# Editing a minibinder against the cysteine protease AvrRpt2

The starting design is an 82-residue minibinder that lays its four-stranded sheet against AvrRpt2, a bacterial papain-like cysteine protease. All structures and changes in binding here come from computation, not experiment.

Target: MAYTVPNMKLIPQDKGMSCWYASAQMLINWRREMYQMSEMGILDPSEDTGSQSIYALDSGIQNPQIVAMARRLGLVAVPPLSPTEDAIENWLFQYGPLWVNGISHIVVIAGIKAGNVLIYDPSPVNKGSIGWRSLDTWYVGNAVDSRDTANSVQTVFLHCP

Starting binder: MSNEAKAREIAEYIKSEFPQFKNVKIRTNKLGNPAVQASEAPNDGDDVAAELVIMFPPGKVAWASEGLPDEDLARILERALQ

A model of the two together, with the target as the first chain:
């Protein structure tokens, strides 16, 4: 069964290296709006001093900072693996949108349909984009290139608890 | 009425009023929020067949295929929001 995250809203990045920040905002704002509950043990990155410090430098985010950010924001990290269409569908249904660390860029997966993923991309700056991409072609390209900004970045999925 | 009771009501409404949906089931996420999933054919992802997924709390469409007429979707959503 195809599935798209309901009430998904695009939040574009507002700095050159702030895709990680805007993508985290998309998850947190979705969770707060979708369930109509106040704080559920999660923080928006604008409410987190650690995220604000990295955002202010516009340096991007590296793997150790991602792990620390997830803990501070109350997000859950999925171990690095090559997810199937069925796994992504289940995660989207169980948890909502997925923050995805690629080689040089971070986006949100918000849908799955016949081997394609719906990408909420915070780039370009102040605009972003929404589009379907082939899971096999898109994800493999991001996961196979080990030349990340730190040469140690794993492909990491974050989701709300 | 609980989200679970509303989901059951909508599932029964779909079964009764939209017999083209051969497979209607309820699935619940980890937070206890149910979804009604309806399809003309089982396990059909890309077909022109009618498909619908509605999340509760209420009226949130997670998926609606092009094979589902707009008027049918509107009737189901109107009932779901009551």
């Amino acid at each position: 069964m195809a599935y798209t995250v309901p009430n998904m809203k695009l939040i574009p990045q507002d700095k050159g290296m702030s895709c990680w920040y805007a993508s985290a905002q998309m998850l947190i704002n979705w969770r707060r709006e979708m369930y109509q509950m106040s704080e559920m043990g999660i923080l928006d990155p604008s409410e987190d001093t650690g995220s604000q410090s990295i955002y202010a430098l516009d340096s991007g985010i590296q793997n150790p900072q991602i792990v620390a950010m997830a803990r501070r924001l109350g997000l859950v990290a999925v171990p690095p693996l090559s997810p199937t269409e069925d796994a992504i569908e289940n995660w989207l249904f169980q948890y909502g949108p997925l923050w995805v660390n690629g080689i040089s860029h971070i986006v949100v997966i918000a849908g799955i349909k016949a081997g394609n993923v719906l990408i909420y991309d915070p780039s370009p700056v102040n605009k972003g984009s929404i589009g379907w991409r082939s899971l096999d072609t898109w994800y493999v390209g991001n996961a196979v290139d080990s030349r990340d900004t730190a040469n140690s970045v794993q492909t990491v999925f974050l989701h709300c608890p | 009425m609980s989200n679970e009771a509303k989901a059951r009501e909508i599932a029964e409404y779909i079964k009764s009023e939209f017999p083209q949906f051969k497979n209607v089931k309820i699935r619940t996420n980890k937070l206890g929020n149910p979804a009604v999933q309806a399809s003309e054919a089982p396990n059909d992802g890309d077909d022109v067949a009618a498909e619908l997924v509605i999340m509760f709390p209420p009226g949130k469409v997670a998926w609606a295929s092009e094979g589902l007429p707009d008027e049918d979707l509107a009737r189901i959503l109107e009932r779901a929001l009551q």

Binder strand 1 meets a target helix, where R27 forms a salt bridge with target E89. Binder R27, N29, A35 and M55 surround target F93. In the loop after strand 1, binder K30 hydrogen bonds to target Q94, and L31 rests against target R31 and Y35. Strands 3 and 4 cover the target's N-terminal stretch, with binder A62 pairing backbone to backbone with target T4.

## L31F

With L31F, predicted binding is improved. The loop leucine touches target R31 and Y35, whereas phenylalanine reaches W30, R31, M34 and Y95. The larger ring probably fills this partly aromatic patch better. Binder K30 also gains a backbone-to-backbone hydrogen bond with target Q94, though R27 loses its bond to target N90. This mutant becomes the best design so far.

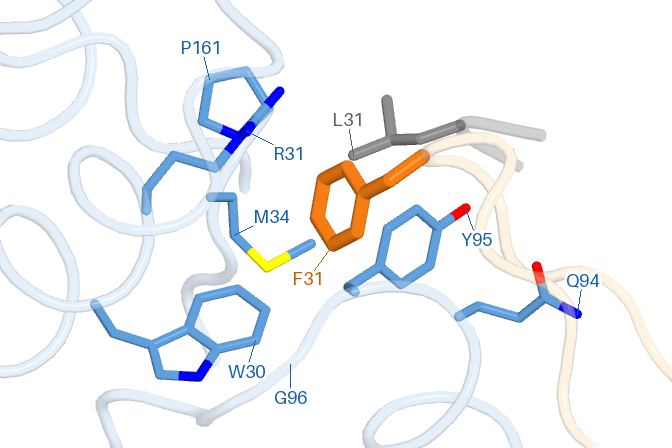
L31F, with the old side chain in gray, the new one in orange, and target residues including W30, R31, M34 and Y95 in blue. Throughout, dashed lines are the polar contacts of just the one model drawn; the text goes by what most predictions agree on, which may be fewer bonds.

## E51H, V53T and W63T

Together, E51H, V53T and W63T leave predicted binding essentially unchanged. The binder settles differently. On strand 3, H51 trades target M1 for A2, K113, W132 and a hydrogen bond to T4, while T53 keeps Y3 but loses M1. On strand 4, T63 gives up the tryptophan's contacts with target A2 and K113 and pairs with the N7 backbone. Gains and losses may cancel, and the edits are not kept.

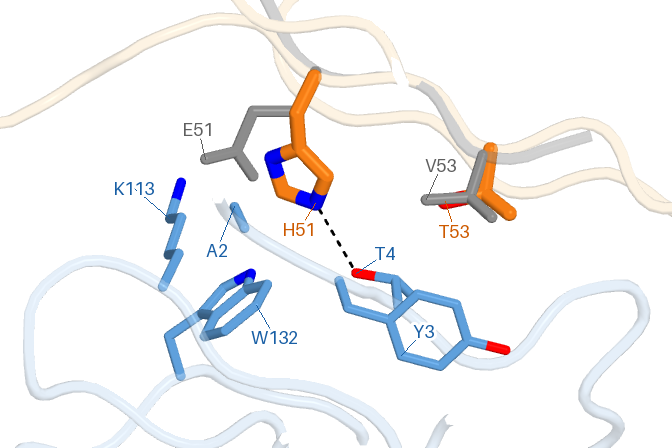
E51H and V53T near target A2, Y3, T4, K113 and W132, with the old binder superposed on the new pose.

## F31L, E40D and V53T

The calculation strongly disfavors F31L with E40D and V53T. Leucine retains none of the ring's contacts and touches only target Y35, while T53 loses target M1. Loop position 40 makes no lasting contact either way. Undoing the earlier gain probably contributes, but the edits cannot be separated.

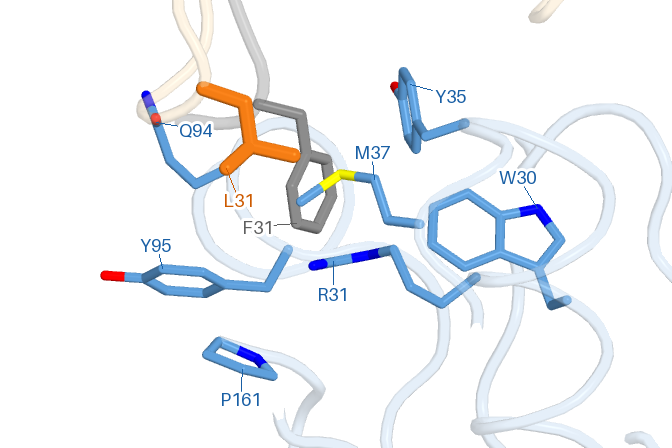
F31L beside target W30, R31, Y35 and Y95.

## N29Q, F31Y and A62Y

N29Q, F31Y and A62Y give a much poorer predicted binder. The mutant cannot be placed reliably, so its contacts are unknown. Every edit enlarges an interface residue. Crowding is plausible, particularly at binder 62, where alanine sits close to the target backbone.

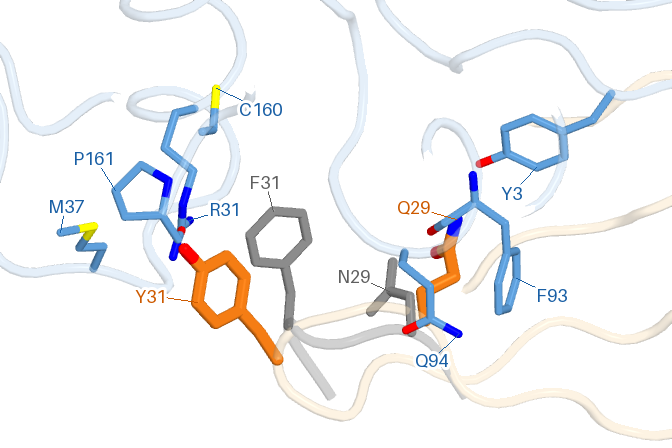
F31Y and N29Q near target R31, F93 and Q94, with the mutant superposed on the earlier pose.

## T28D

Predicted binding falls sharply with T28D alone. Both residues only graze target F93 and Q94, so direct contacts do not explain it. Binder K30 loses its backbone pairing with Q94, and M55 loses target Y3. Aspartate suits β-strands less than threonine does and may disturb strand 1.

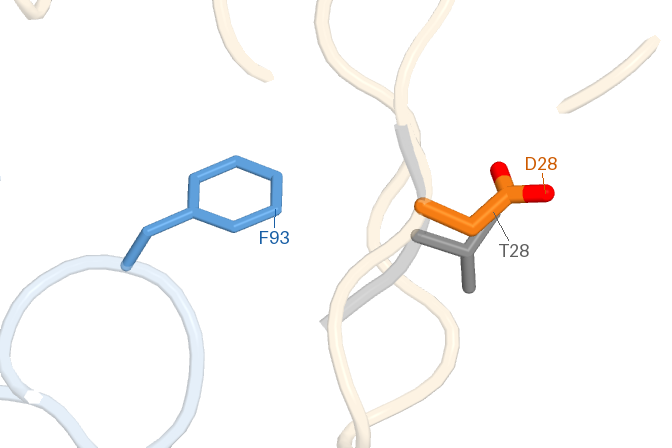
T28D beside target F93.

## R27G

R27G is heavily disfavored by the calculation. Glycine removes the salt bridge to target E89 and nearly all contact with F93, and the binder shifts. Arginine likely suits this spot because it offers both a positive tip and a long nonpolar stem. Glycine may also loosen the strand.

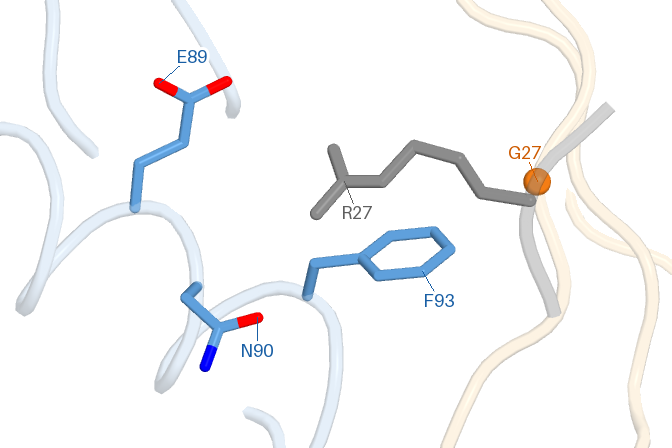
R27G with target E89, N90 and F93.

## F31W, K60R and A62L

Combining F31W, K60R and A62L greatly reduces predicted binding. No dependable arrangement emerges. Before editing, binder F31 fills its patch, K60 touches target N7, and A62 lies against target Y3 and P6. Bulk at 31 or 62 is again a possible cause, though neither is isolated.

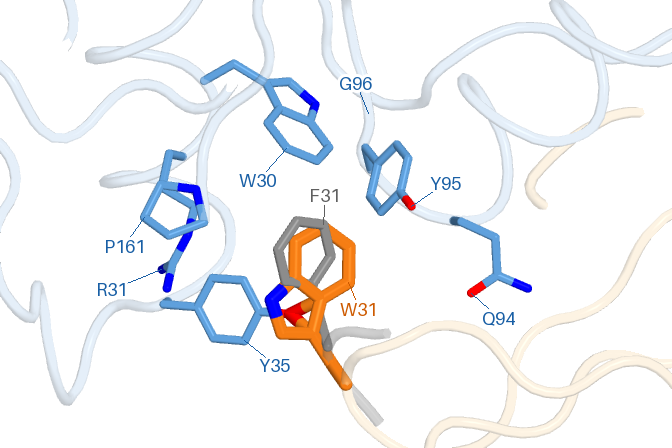
F31W among target W30, R31, Y35 and Y95.

## F31L, A35M and K60L

The mutant carrying F31L, A35M and K60L is a far poorer predicted binder. L31 falls back to target R31 and Y35, and L60 only brushes target N7 and M34. On strand 2, M35 keeps target F93 and adds Y3, but this extra reach apparently does not offset the losses, which include K30's backbone pairing with target Q94.

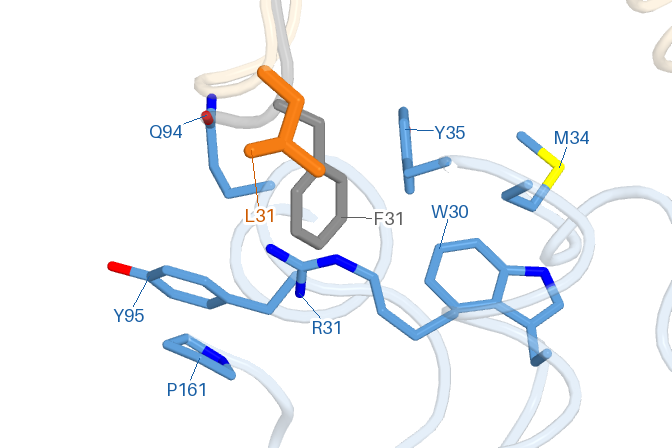
F31L near target W30, R31, M34, Y35 and Y95.

## K30V, S39K and K60R

For K30V, S39K and K60R, predicted binding is greatly reduced. The modelled placement is too uncertain to read. Binder K30 previously lay along target Q94 and Y95, while S39 only skimmed target M1. Branched valine might distort the loop, but either partner edit could be responsible.

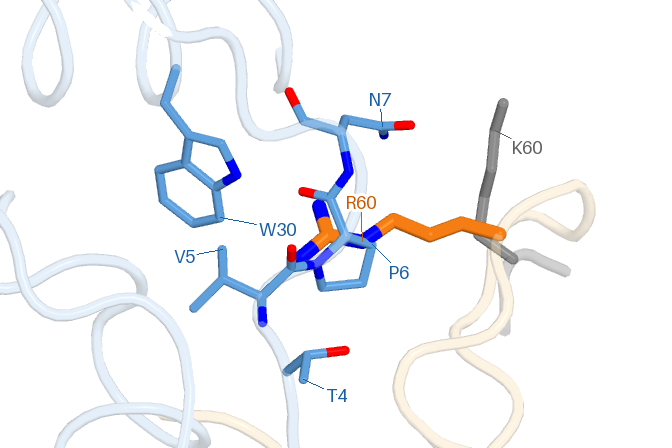
K60R near target P6, N7 and W30, with the mutant superposed on the earlier pose.

## R27N, S39D and E51K

R27N, S39D and E51K make a poorer predicted binder. N27 still touches target F93 but has no salt bridge to E89. As the binder moves, D39 has no stable partner and K51 leaves target M1 for A2 and K113, near a like charge. The result fits a role for the arginine's charge without proving it.

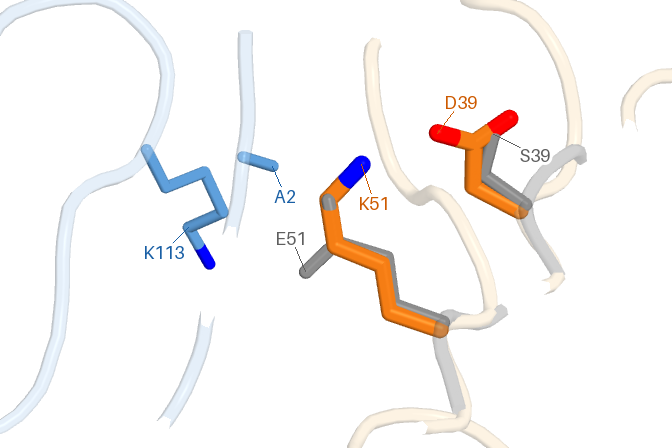
E51K and S39D near target A2 and K113, with the old binder superposed on the new pose.

## V53T, P57V and W63T

The calculation favors V53T, P57V and W63T together. On strand 3, valine reaches target M34 and Y35 where proline had no lasting contact, and T53 largely withdraws from the target. T63 again exchanges target A2 and K113 for backbone pairing with N7.

The binder resettles, gaining hydrogen bonds from N29 to target Y35 and from Q37 to the target A2 backbone. F31 loses target W30 and Y95, and K30 loses its backbone pairing with Q94.

The same two threonines gave no gain alongside E51H. That suggests V57's hydrophobic contact helps, although H51 could have masked a benefit. This is now the best design so far, with all three edits carried forward.

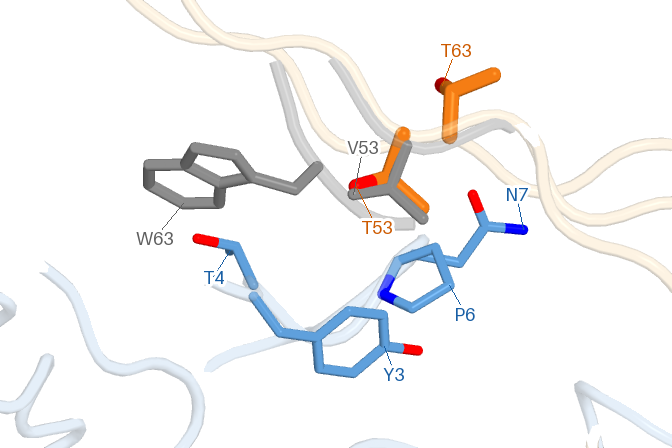
W63T and V53T near target Y3, T4, P6 and N7, with the old binder superposed on the new pose.

## K25V

K25V makes no real difference to predicted binding. The strand 1 lysine only skims target M1, and valine makes no lasting contact. The position seems peripheral, and K25 stays.

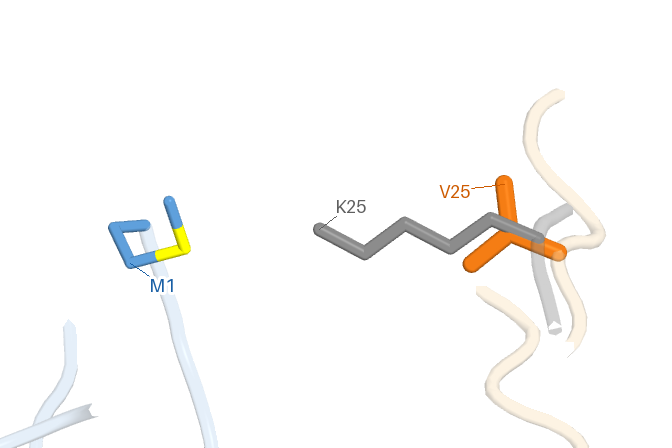
K25V near target M1.

## K30E, G45D and T63P

Predicted binding drops steeply with K30E, G45D and T63P. E30 preserves the contacts with target Q94 and Y95, while loop residue D45 loses only glancing ones. P63 loses the hydrogen bonds to target N7. Proline has no backbone NH to donate, making it the likeliest cause, though the charge changes may contribute.

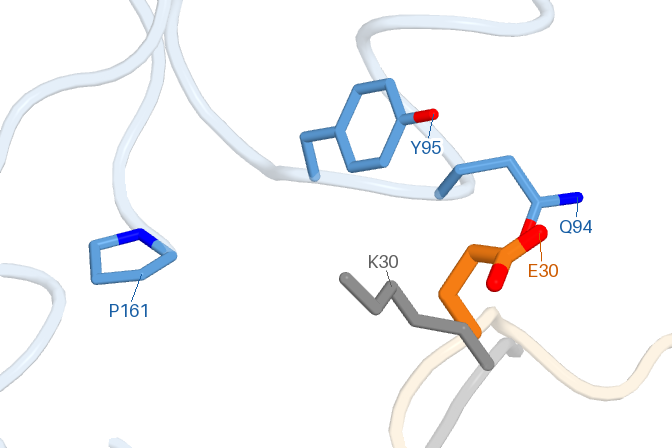
K30E beside target Q94, Y95 and P161.

## K60Q

Predicted binding holds about level with K60Q. Lysine hydrogen bonds to the target E33 backbone, and glutamine bonds to the backbones of E33 and M34. Positive charge appears unnecessary here, and the edit is not adopted.

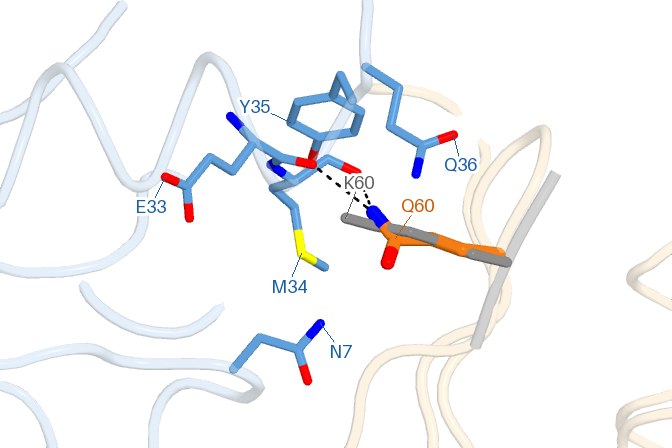
K60Q near target E33, M34 and Y35.

## K25M, F31P and E66A

K25M, F31P and E66A are strongly disfavored by the calculation. M25 remains marginal, like the lysine. P31 loses the ring's contact with target R31 and only grazes Y35 and Q94, while A66 removes strand 4's salt bridge to target K113. Either loss could matter.

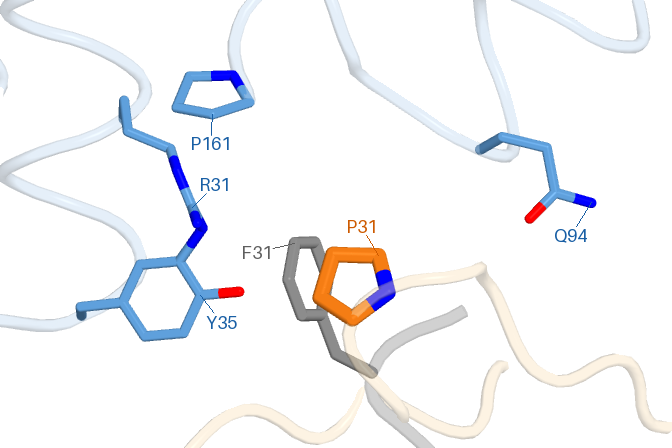
F31P near target R31, Y35 and Q94.

## K60I

After K60I, predicted binding is about the same. Isoleucine cannot make the side-chain hydrogen bond to the target E33 backbone and only brushes N7, E33 and M34. That bond therefore seems dispensable. K60 is retained.

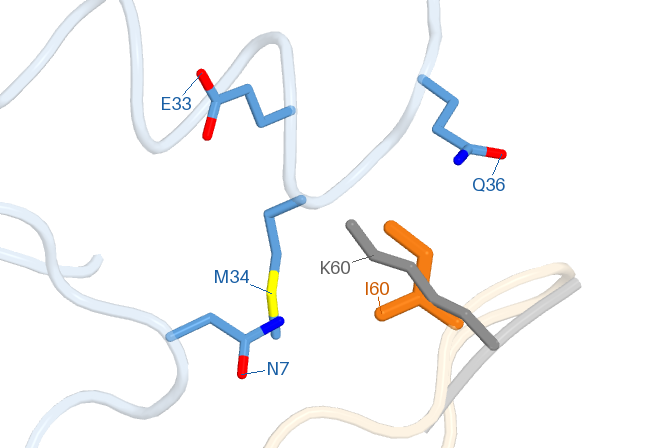
K60I near target N7, E33 and M34.

## What the predictions favor against AvrRpt2

The best design overall carries L31F, V53T, P57V and W63T. It is a far better predicted binder than the start, with a confidently modelled interface.

Final binder: MSNEAKAREIAEYIKSEFPQFKNVKIRTNKFGNPAVQASEAPNDGDDVAAELTIMFVPGKVATASEGLPDEDLARILERALQ

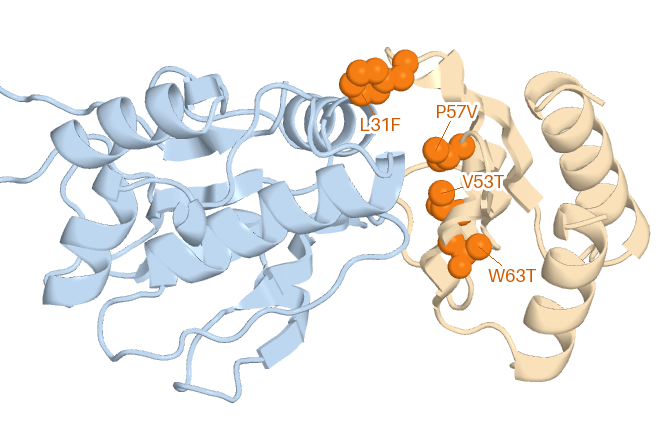
The final complex, with the target in pale blue, the binder in pale orange and the changed side chains as orange spheres.

The predictions favor arginine at binder 27, bridging to target E89 and joining N29, A35 and M55 around target F93. They favor phenylalanine at 31, which ends up against target R31 and Y35. Hydrophobic V57 against target M34 and Y35 is supported as part of a combination, as is T63 with its backbone free to pair with target N7.

Keeping alanine at 62, lysine at 30 and glutamate at 66, opposite target K113, is prudent, although none was changed alone. Positions 25 and 60 tolerate the single substitutions tried.

The clearest things to avoid are glycine at 27 and aspartate at 28. On weaker evidence from combined edits, the calculations also discourage proline at 31 or 63, rings larger than phenylalanine at 31, and bulky side chains at 62.